A tyrosine on the target sits at one end of the binding site, and from it a helical face runs past a tryptophan and several small side chains to a charged patch of aspartate and arginine. The target is a pectinesterase from commelinids, possibly a single domain of it, and the binder is an 88-residue miniprotein that meets it with its second and third helices and the loop between them. All structures and outcomes described here are computed predictions, and none comes from an experiment.

Target sequence: MPSTLTLAFTLLLFTTSHGARMLLQTETNTEFIKTSCNTTTYPALCFSSLSSYASKIQTSPLQMASTALSVSLAGARLSSAAMTQMSTAHGLNPHDKGAMRDCMDALGNAVDELKQSTESMSHLGGKAIGYQINSIQTWVSAALTDYNTCMDGFRASGVNVRKEVRSHVLNTLHLTSNALDLINGLSSTIIHSVP

Starting binder sequence: KKPFEGAFKKVKETLDQIYKEADAVKGDTKEKKDMIKQIKELVKVGKKQLKRLIESKDNELESVAHRLELVRTLVGNIANALKQLKAA

Folding the sequences together gives this model.
């Protein structure tokens, strides 16, 4: 019976040591995300949107920017779907129907631009990395322009229509802005690796 | 939008010039060929955004100025991509 007690005690020490190491790594990864998010335009949204990806991101600025960009793309797809539902569920007057058509086109463009950005982010490397980051910054900036184009089209619409449109688009605009902030941070780190 | 017509024209001319300069770069490597193709695609994106701003029915001066600045930022990013291509 001494060998079974020794084995059980050894297993207990092993499992508690593993648990403590995992907790420290999780706290380190979460703190990295929190600290990095403090550099973004919408820090609370940055943290709430990325903290569940802590194990994927770890302490990699590249993984954080890539993950933020993917979250932004998912948001743009949700915004596009929400606007499509709004267009079919509401009796829009002729002006609002025109603005809706323009908005759905703009959100479609934003989705395409973020798809190009995520694809390019996944192939970063080599001599052309500065060019690749500039291209990603350009596509993400174009997506931000598309969100503003959508919302501005409803400027003359009734208050309830404007509020509903913003409720579908504004969060995605903020996610995309944060993604661009993190990508800009990569540009500074990668391009200026010399002191 | 009449106060901004000169700025719209200048943005369009800048995009056209970037396209010409990218097209003139010798694509002697696969990486350079890909960069040239992508800059041309980015110019098309910039032109599309400018066209949407010009054709928008929103004539509020502050709104147009803000949207124009967003387009100028996008064009600046494309110009930086061209500089990277030429340095490669």
């Amino acid at each position: 019976m001494p060998s079974t007690l020794t084995l059980a005690f050894t297993l207990l020490l092993f499992t508690t040591s593993h648990g403590a190491r995992m907790l420290l790594q999780t706290e380190t990864n979460t703190e990295f995300i929190k600290t990095s998010c403090n550099t973004t335009t919408y820090p609370a949204l940055c943290f709430s949107s990325l903290s569940s990806y802590a194990s994927k991101i770890q302490t990699s600025p590249l993984q954080m920017a890539s993950t933020a960009l993917s979250v932004s793309l998912a948001g743009a797809r949700l915004s596009s779907a929400a606007m499509t539902q709004m267009s079919t569920a509401h009796g829009l007057n002729p002006h609002d129907k025109g603005a809706m058509r323009d908005c759905m086109d703009a959100l479609g463009n934003a989705v395409d631009e973020l798809k190009q950005s995520t694809e390019s982010m996944s192939h970063l490397g080599g001599k052309a990395i500065g060019y690749q980051i500039n291209s990603i910054q350009t596509w993400v900036s174009a997506a931000l322009t598309d969100y503003n184009t959508c919302m501005d089209g409803f400027r003359a619409s009734g208050v309830n229509v404007r509020k509903e449109v913003r409720s579908h688009v504004l969060n995605t605009l903020h996610l995309t802005s944060n993604a661009l902030d993190l990508i800009n941070g990569l540009s500074s780190t990668i391009i200026h690796s010399v002191p | 939008k009449k106060p901004f017509e000169g700025a719209f024209k200048k943005v369009k001319e800048t995009l056209d010039q970037i396209y010409k300069e990218a097209d003139a770069v010798k694509g002697d490597t696969k990486e350079k060929k890909d960069m040239i193709k992508q800059i041309k695609e980015l110019v098309k994106v910039g032109k599309k955004q400018l066209k949407r701003l010009i054709e928008s029915k929103d004539n509020e001066l502050e709104s147009v100025a803000h949207r124009l600045e967003l387009v100028r930022t996008l064009v600046g990013n494309i110009a930086n991509a061209l500089k990277q291509l030429k340095a490669a």

Each round makes one or two swaps in the parent sequence, meaning the best binder so far, and is judged against it. Target residues are always identified as such; all others belong to the binder.

Round 1 tests R52I/H66L. R52, on helix 2, forms a salt bridge with target D105 and a hydrogen bond to the backbone of target D102, while H66, on helix 3, only grazes target N148. The variant is predicted to bind less tightly than the parent sequence. It cannot be placed reliably on the target. Loss of the arginine's charge pairing is a plausible cause, although the two swaps are not separated.

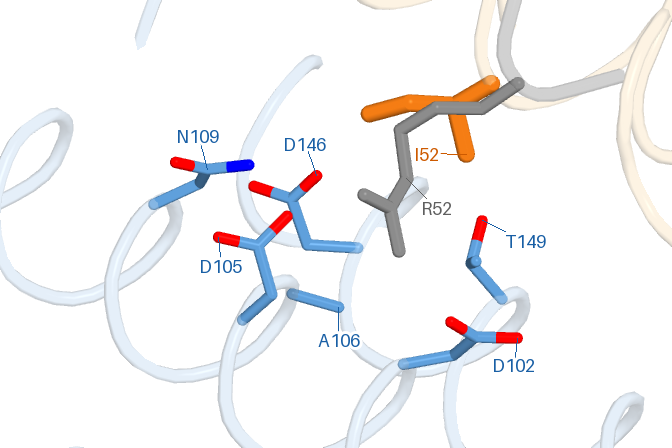
R52I is shown with the old side chain in gray, the new one in orange and target residues, including D102, D105 and D146, in blue. These views use one predicted model apiece and draw its polar contacts as dashes; the text counts only contacts that most of the models share.

Round 2 makes L74Y on helix 3, where the leucine rests against target T138 and A142. The swap is predicted to be unfavorable for binding. No dependable bound structure emerges, but a tyrosine may be too bulky for a position so close to the target helix.

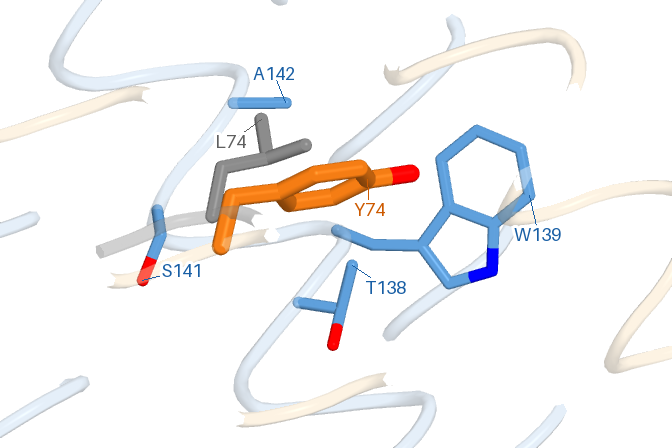
L74Y is shown with target T138, W139, S141 and A142.

Round 3 combines two helix 3 swaps, R67Y/A81Y. R67 lies against target D152 in a salt bridge, and A81 touches target Y131. Weaker binding is computed for the pair. The binding geometry is uncertain, so the cost could come from the lost charge, from crowding at target Y131, or from both.

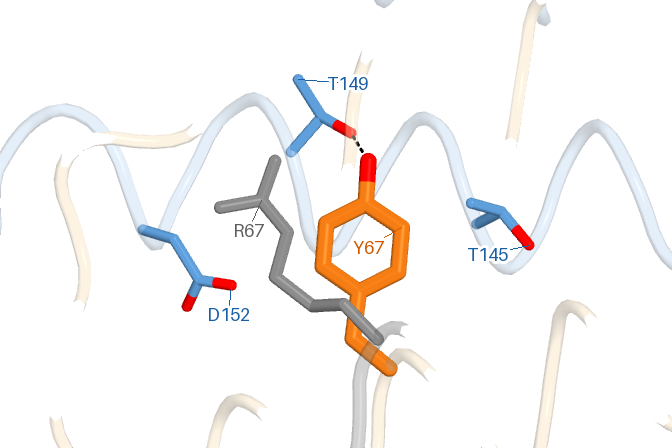
R67Y is shown with target T145, T149 and D152.

Round 4 tests D58P/R67A. In the loop, D58 pairs with target R155 but also sits near the like charge of target D152, the partner of R67. This variant is expected to bind about as tightly as the parent sequence, which is retained. P58 only brushes target R155, A67 hardly reaches target D152, and R52 loses its hydrogen bond to the target backbone. Relief of the repulsion between the aspartates may offset the lost salt bridges.

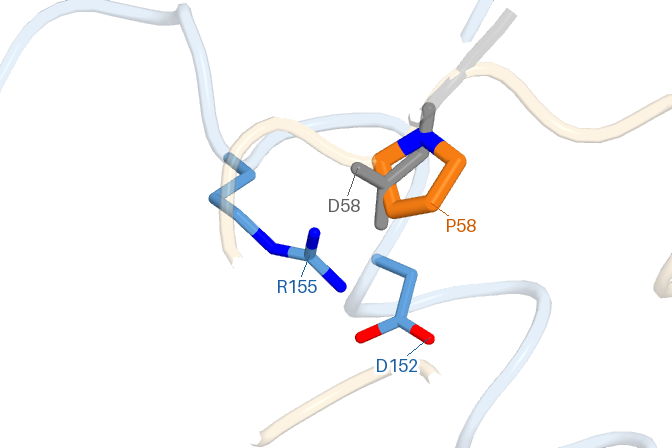
D58P is shown with target D152 and R155.

Round 5 introduces L42S/N77E. L42, on helix 2, nestles among target S135, T138 and W139; N77, on helix 3, touches target T138 and hydrogen-bonds to target S141. The pair is modelled as unfavorable for binding. Its contacts cannot be assigned with confidence. Serine probably gives up nonpolar packing, and glutamate may bring a charge where it has no partner.

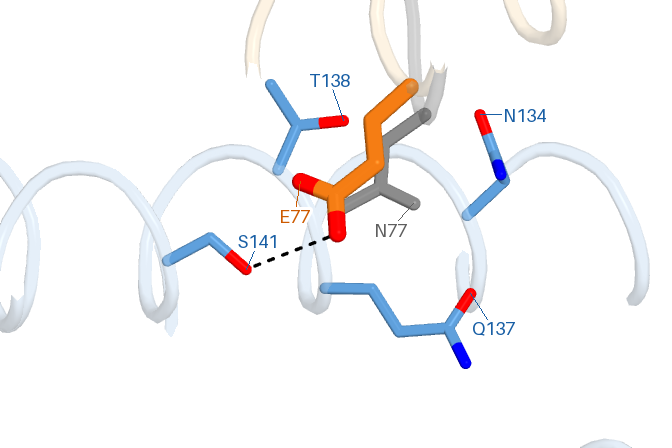
N77E is shown with target N134, Q137, T138 and S141.

Round 6, L42V/D58F, replaces the same leucine along with the loop aspartate that pairs with target R155. The calculation gives weaker binding and no trustworthy placement. Valine may be too short to fill the leucine's space, and phenylalanine cannot form a salt bridge, so either swap could be responsible.

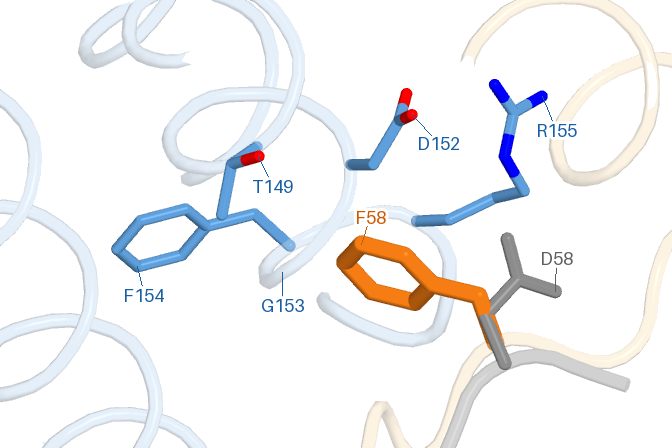
D58F is shown with target T149 and D152 through R155.

Round 7 makes L70F on helix 3, where the leucine leans on target N148. The variant is predicted to bind less tightly than the parent sequence. The position of the new ring is unresolved, though a rigid aromatic group may fit this spot less well than leucine.

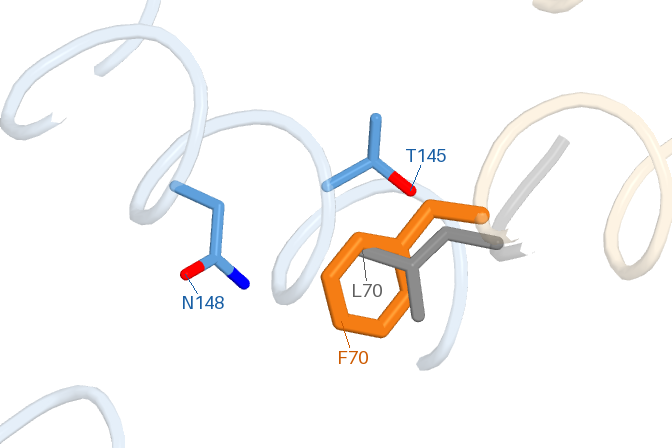
L70F is shown with target T145 and N148.

Round 8 tests R67E, reversing the charge of the residue that pairs with target D152. The swap is predicted to be strongly unfavorable for binding. No reliable complex is obtained, but repulsion from target D152 is a likely cause. Alanine is tolerated here alongside D58P, which suggests that adding an acid costs more than simply removing the arginine.

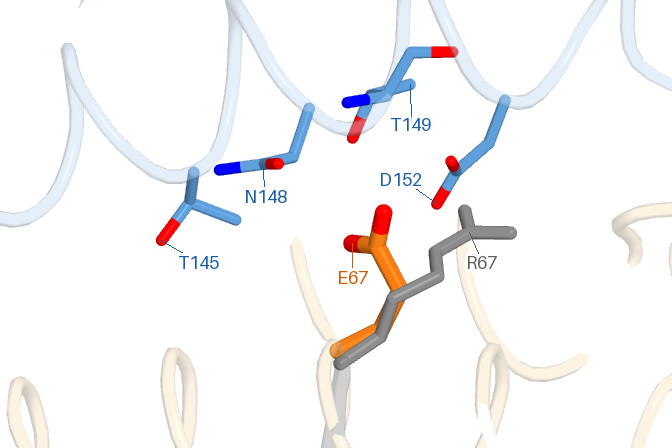
R67E is laid onto the earlier design's pose, with target T145, N148, T149 and D152.

Round 9 reverses a loop charge with E60R; the glutamate lies against target R155 in a salt bridge. Computed binding is essentially unaltered, and the swap is not carried forward. R60 still contacts target R155 despite their like charges. Elsewhere, E41 gains contact with target W139, I78 loses contact with target T138, and R52 loses its hydrogen bond to the target backbone. The E60 salt bridge appears to contribute little, perhaps because water screens it.

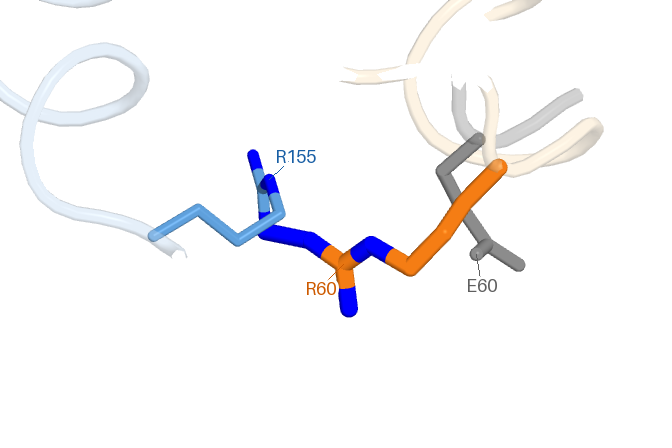
E60R is shown with target R155.

Round 10 makes Q38L on helix 2. The glutamine lies against target Y131 and hydrogen-bonds to both it and target S135. The variant is expected to bind less tightly than the parent sequence. Its bound arrangement is unclear, but leucine cannot make the amide's hydrogen bonds, which may explain the loss.

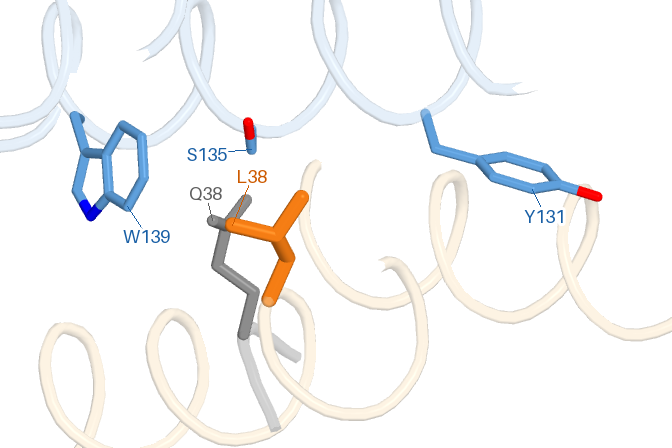
Q38L is shown with target Y131, S135 and W139.

Round 11 combines I39T/V45I on helix 2. I39 rests against target Y131, while V45 makes only glancing contact with target E113 and A142. The pair is predicted to be strongly favorable for binding, and this variant becomes the parent sequence. T39 hydrogen-bonds to target Y131, including through backbone atoms, and I45 lightly touches target E113, W139 and A142. R52 gains a salt bridge with target D146, while E60 no longer packs against target R155. New hydrogen bonding at the tyrosine and slightly fuller packing near the tryptophan may both help, but neither swap can be credited alone.

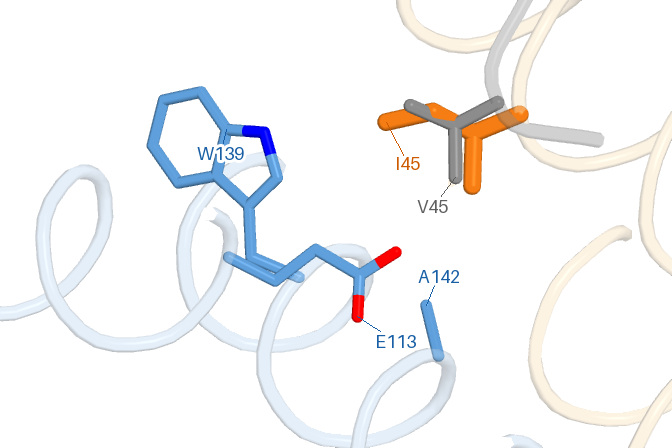
V45I is shown with target E113, W139 and A142.

Round 12 tests L70N, replacing the leucine next to target N148 with a polar residue. Weaker binding is computed for this swap. N70 only skims target T145 and N148. Taken with L70F, the result suggests that the position needs both the shape and the nonpolar surface of leucine.

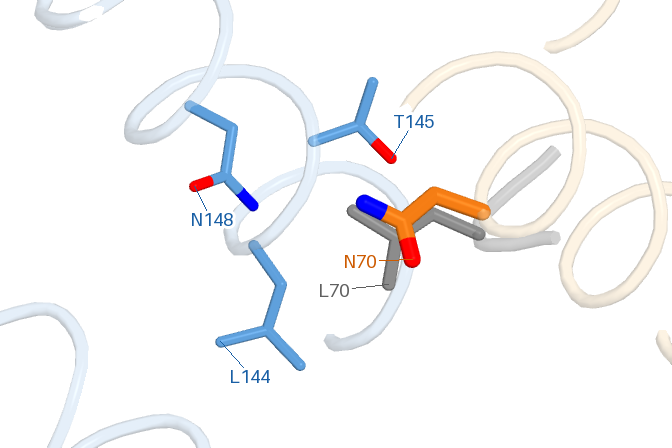
L70N is shown with target L144, T145 and N148.

Round 13 makes D58N. In the parent sequence, the aspartate packs against target R155 in a salt bridge and remains close to the negative charge of target D152. The variant is predicted to bind more tightly and becomes the new parent sequence. N58 hydrogen-bonds to target D152 and contacts both target residues. E60 forms a salt bridge with target R155, while S63 loses a hydrogen bond to it. The amide probably turns a repulsion into a hydrogen bond with little change in size, something the proline and phenylalanine side chains cannot do.

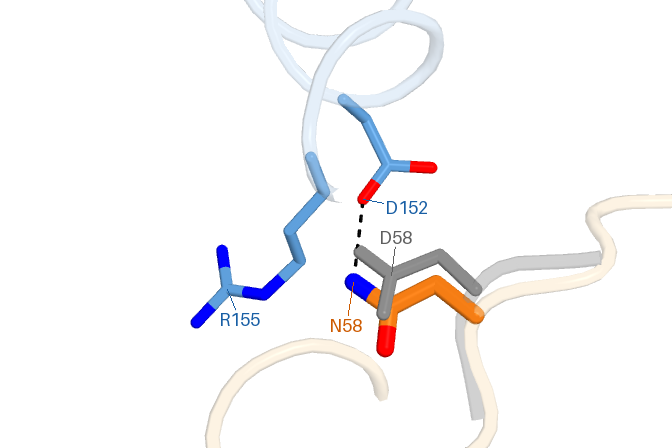
D58N is shown with target D152 and R155.

Round 14 introduces Q38F/K48E on helix 2. Q38 now hydrogen-bonds to target S135 and lies against target W139, and K48 just reaches target D105 and N109. The pair is modelled as strongly unfavorable for binding. F38 settles against target Y131, and E48 has no persistent target contact. L42 loses contact with target W139, R52 its salt bridge with target D105, and L85 its contact with target Y131. Loss of the glutamine's hydrogen bonding would fit with Q38L, although a new acid near target D105 may also disturb the interface.

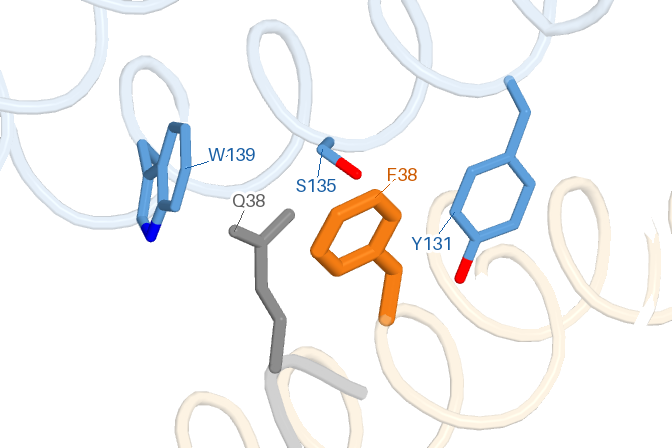
Q38F is shown with target Y131, S135 and W139.

Round 15 tests N77H. The asparagine contacts target Q137 and T138 and hydrogen-bonds to target S141 and the backbone of target Q137. Tighter binding is computed, and the swap joins the parent sequence. H77 keeps the packing and hydrogen-bonds to target Q137, but no longer to target S141. The polar ring may fit this surface better than the amide, although the contacts alone do not explain the gain.

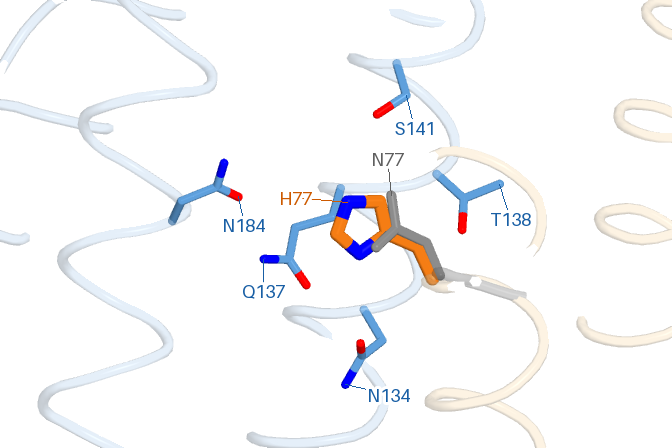
N77H is shown with target N134, Q137, T138, S141 and N184.

Round 16 combines R67L/L74F. R67 holds its salt bridge with target D152, and L74 now sits against target S141 and A142. The variant is predicted to bind less tightly than the parent sequence. L67 contacts target N148 and D152 without pairing charges, and F74 keeps the leucine's neighbors. The lost salt bridge may be responsible, as may the aromatic bulk suspected with L74Y.

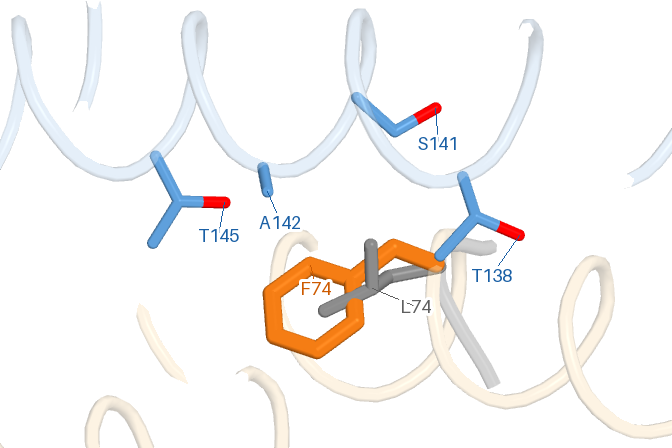
L74F is shown with target T138, S141, A142 and T145.

The best design overall carries I39T/V45I/D58N/N77H. It is predicted to bind far more tightly than the starting binder, and its interface is modelled with confidence.

Final binder sequence: KKPFEGAFKKVKETLDQIYKEADAVKGDTKEKKDMIKQTKELVKIGKKQLKRLIESKNNELESVAHRLELVRTLVGHIANALKQLKAA

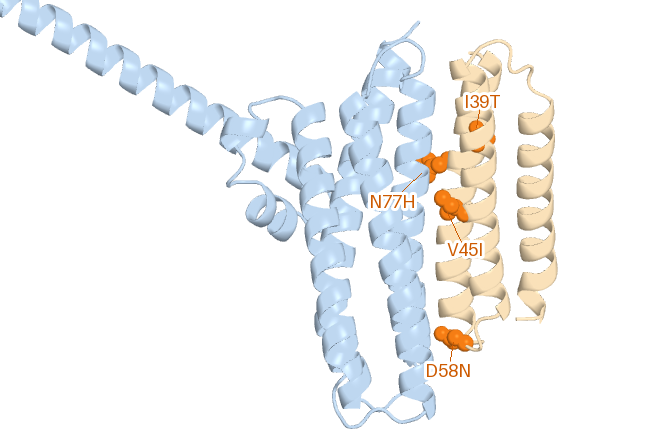
The whole final complex is shown with the target in pale blue, the binder in pale orange and the side chains of I39T/V45I/D58N/N77H as orange spheres.

Around target Y131, the predictions favor a mixture of packing and hydrogen bonding. M35, A81, Q84 and L85 surround the tyrosine, and T39 hydrogen-bonds to it, although the evidence supports T39 only together with I45. Next to target S135 and W139, the preferred side chains are a hydrogen-bonding glutamine at binder position 38 and, judging from paired swaps, a full-length leucine at 42. Along the middle of the target helix, the predictions favor leucines at binder positions 70 and 74 and a histidine at 77.

At the charged end, the favored design answers the target's aspartates with positive or neutral hydrogen-bond donors: R52 meets target D105 and D146, while R67 and N58 meet target D152. The charge at binder position 60 seems to matter little. The predictions argue against aromatic rings at 70 and 74, a short polar residue at 70, nonpolar replacements at 38, and acids facing target D152, above all at position 67.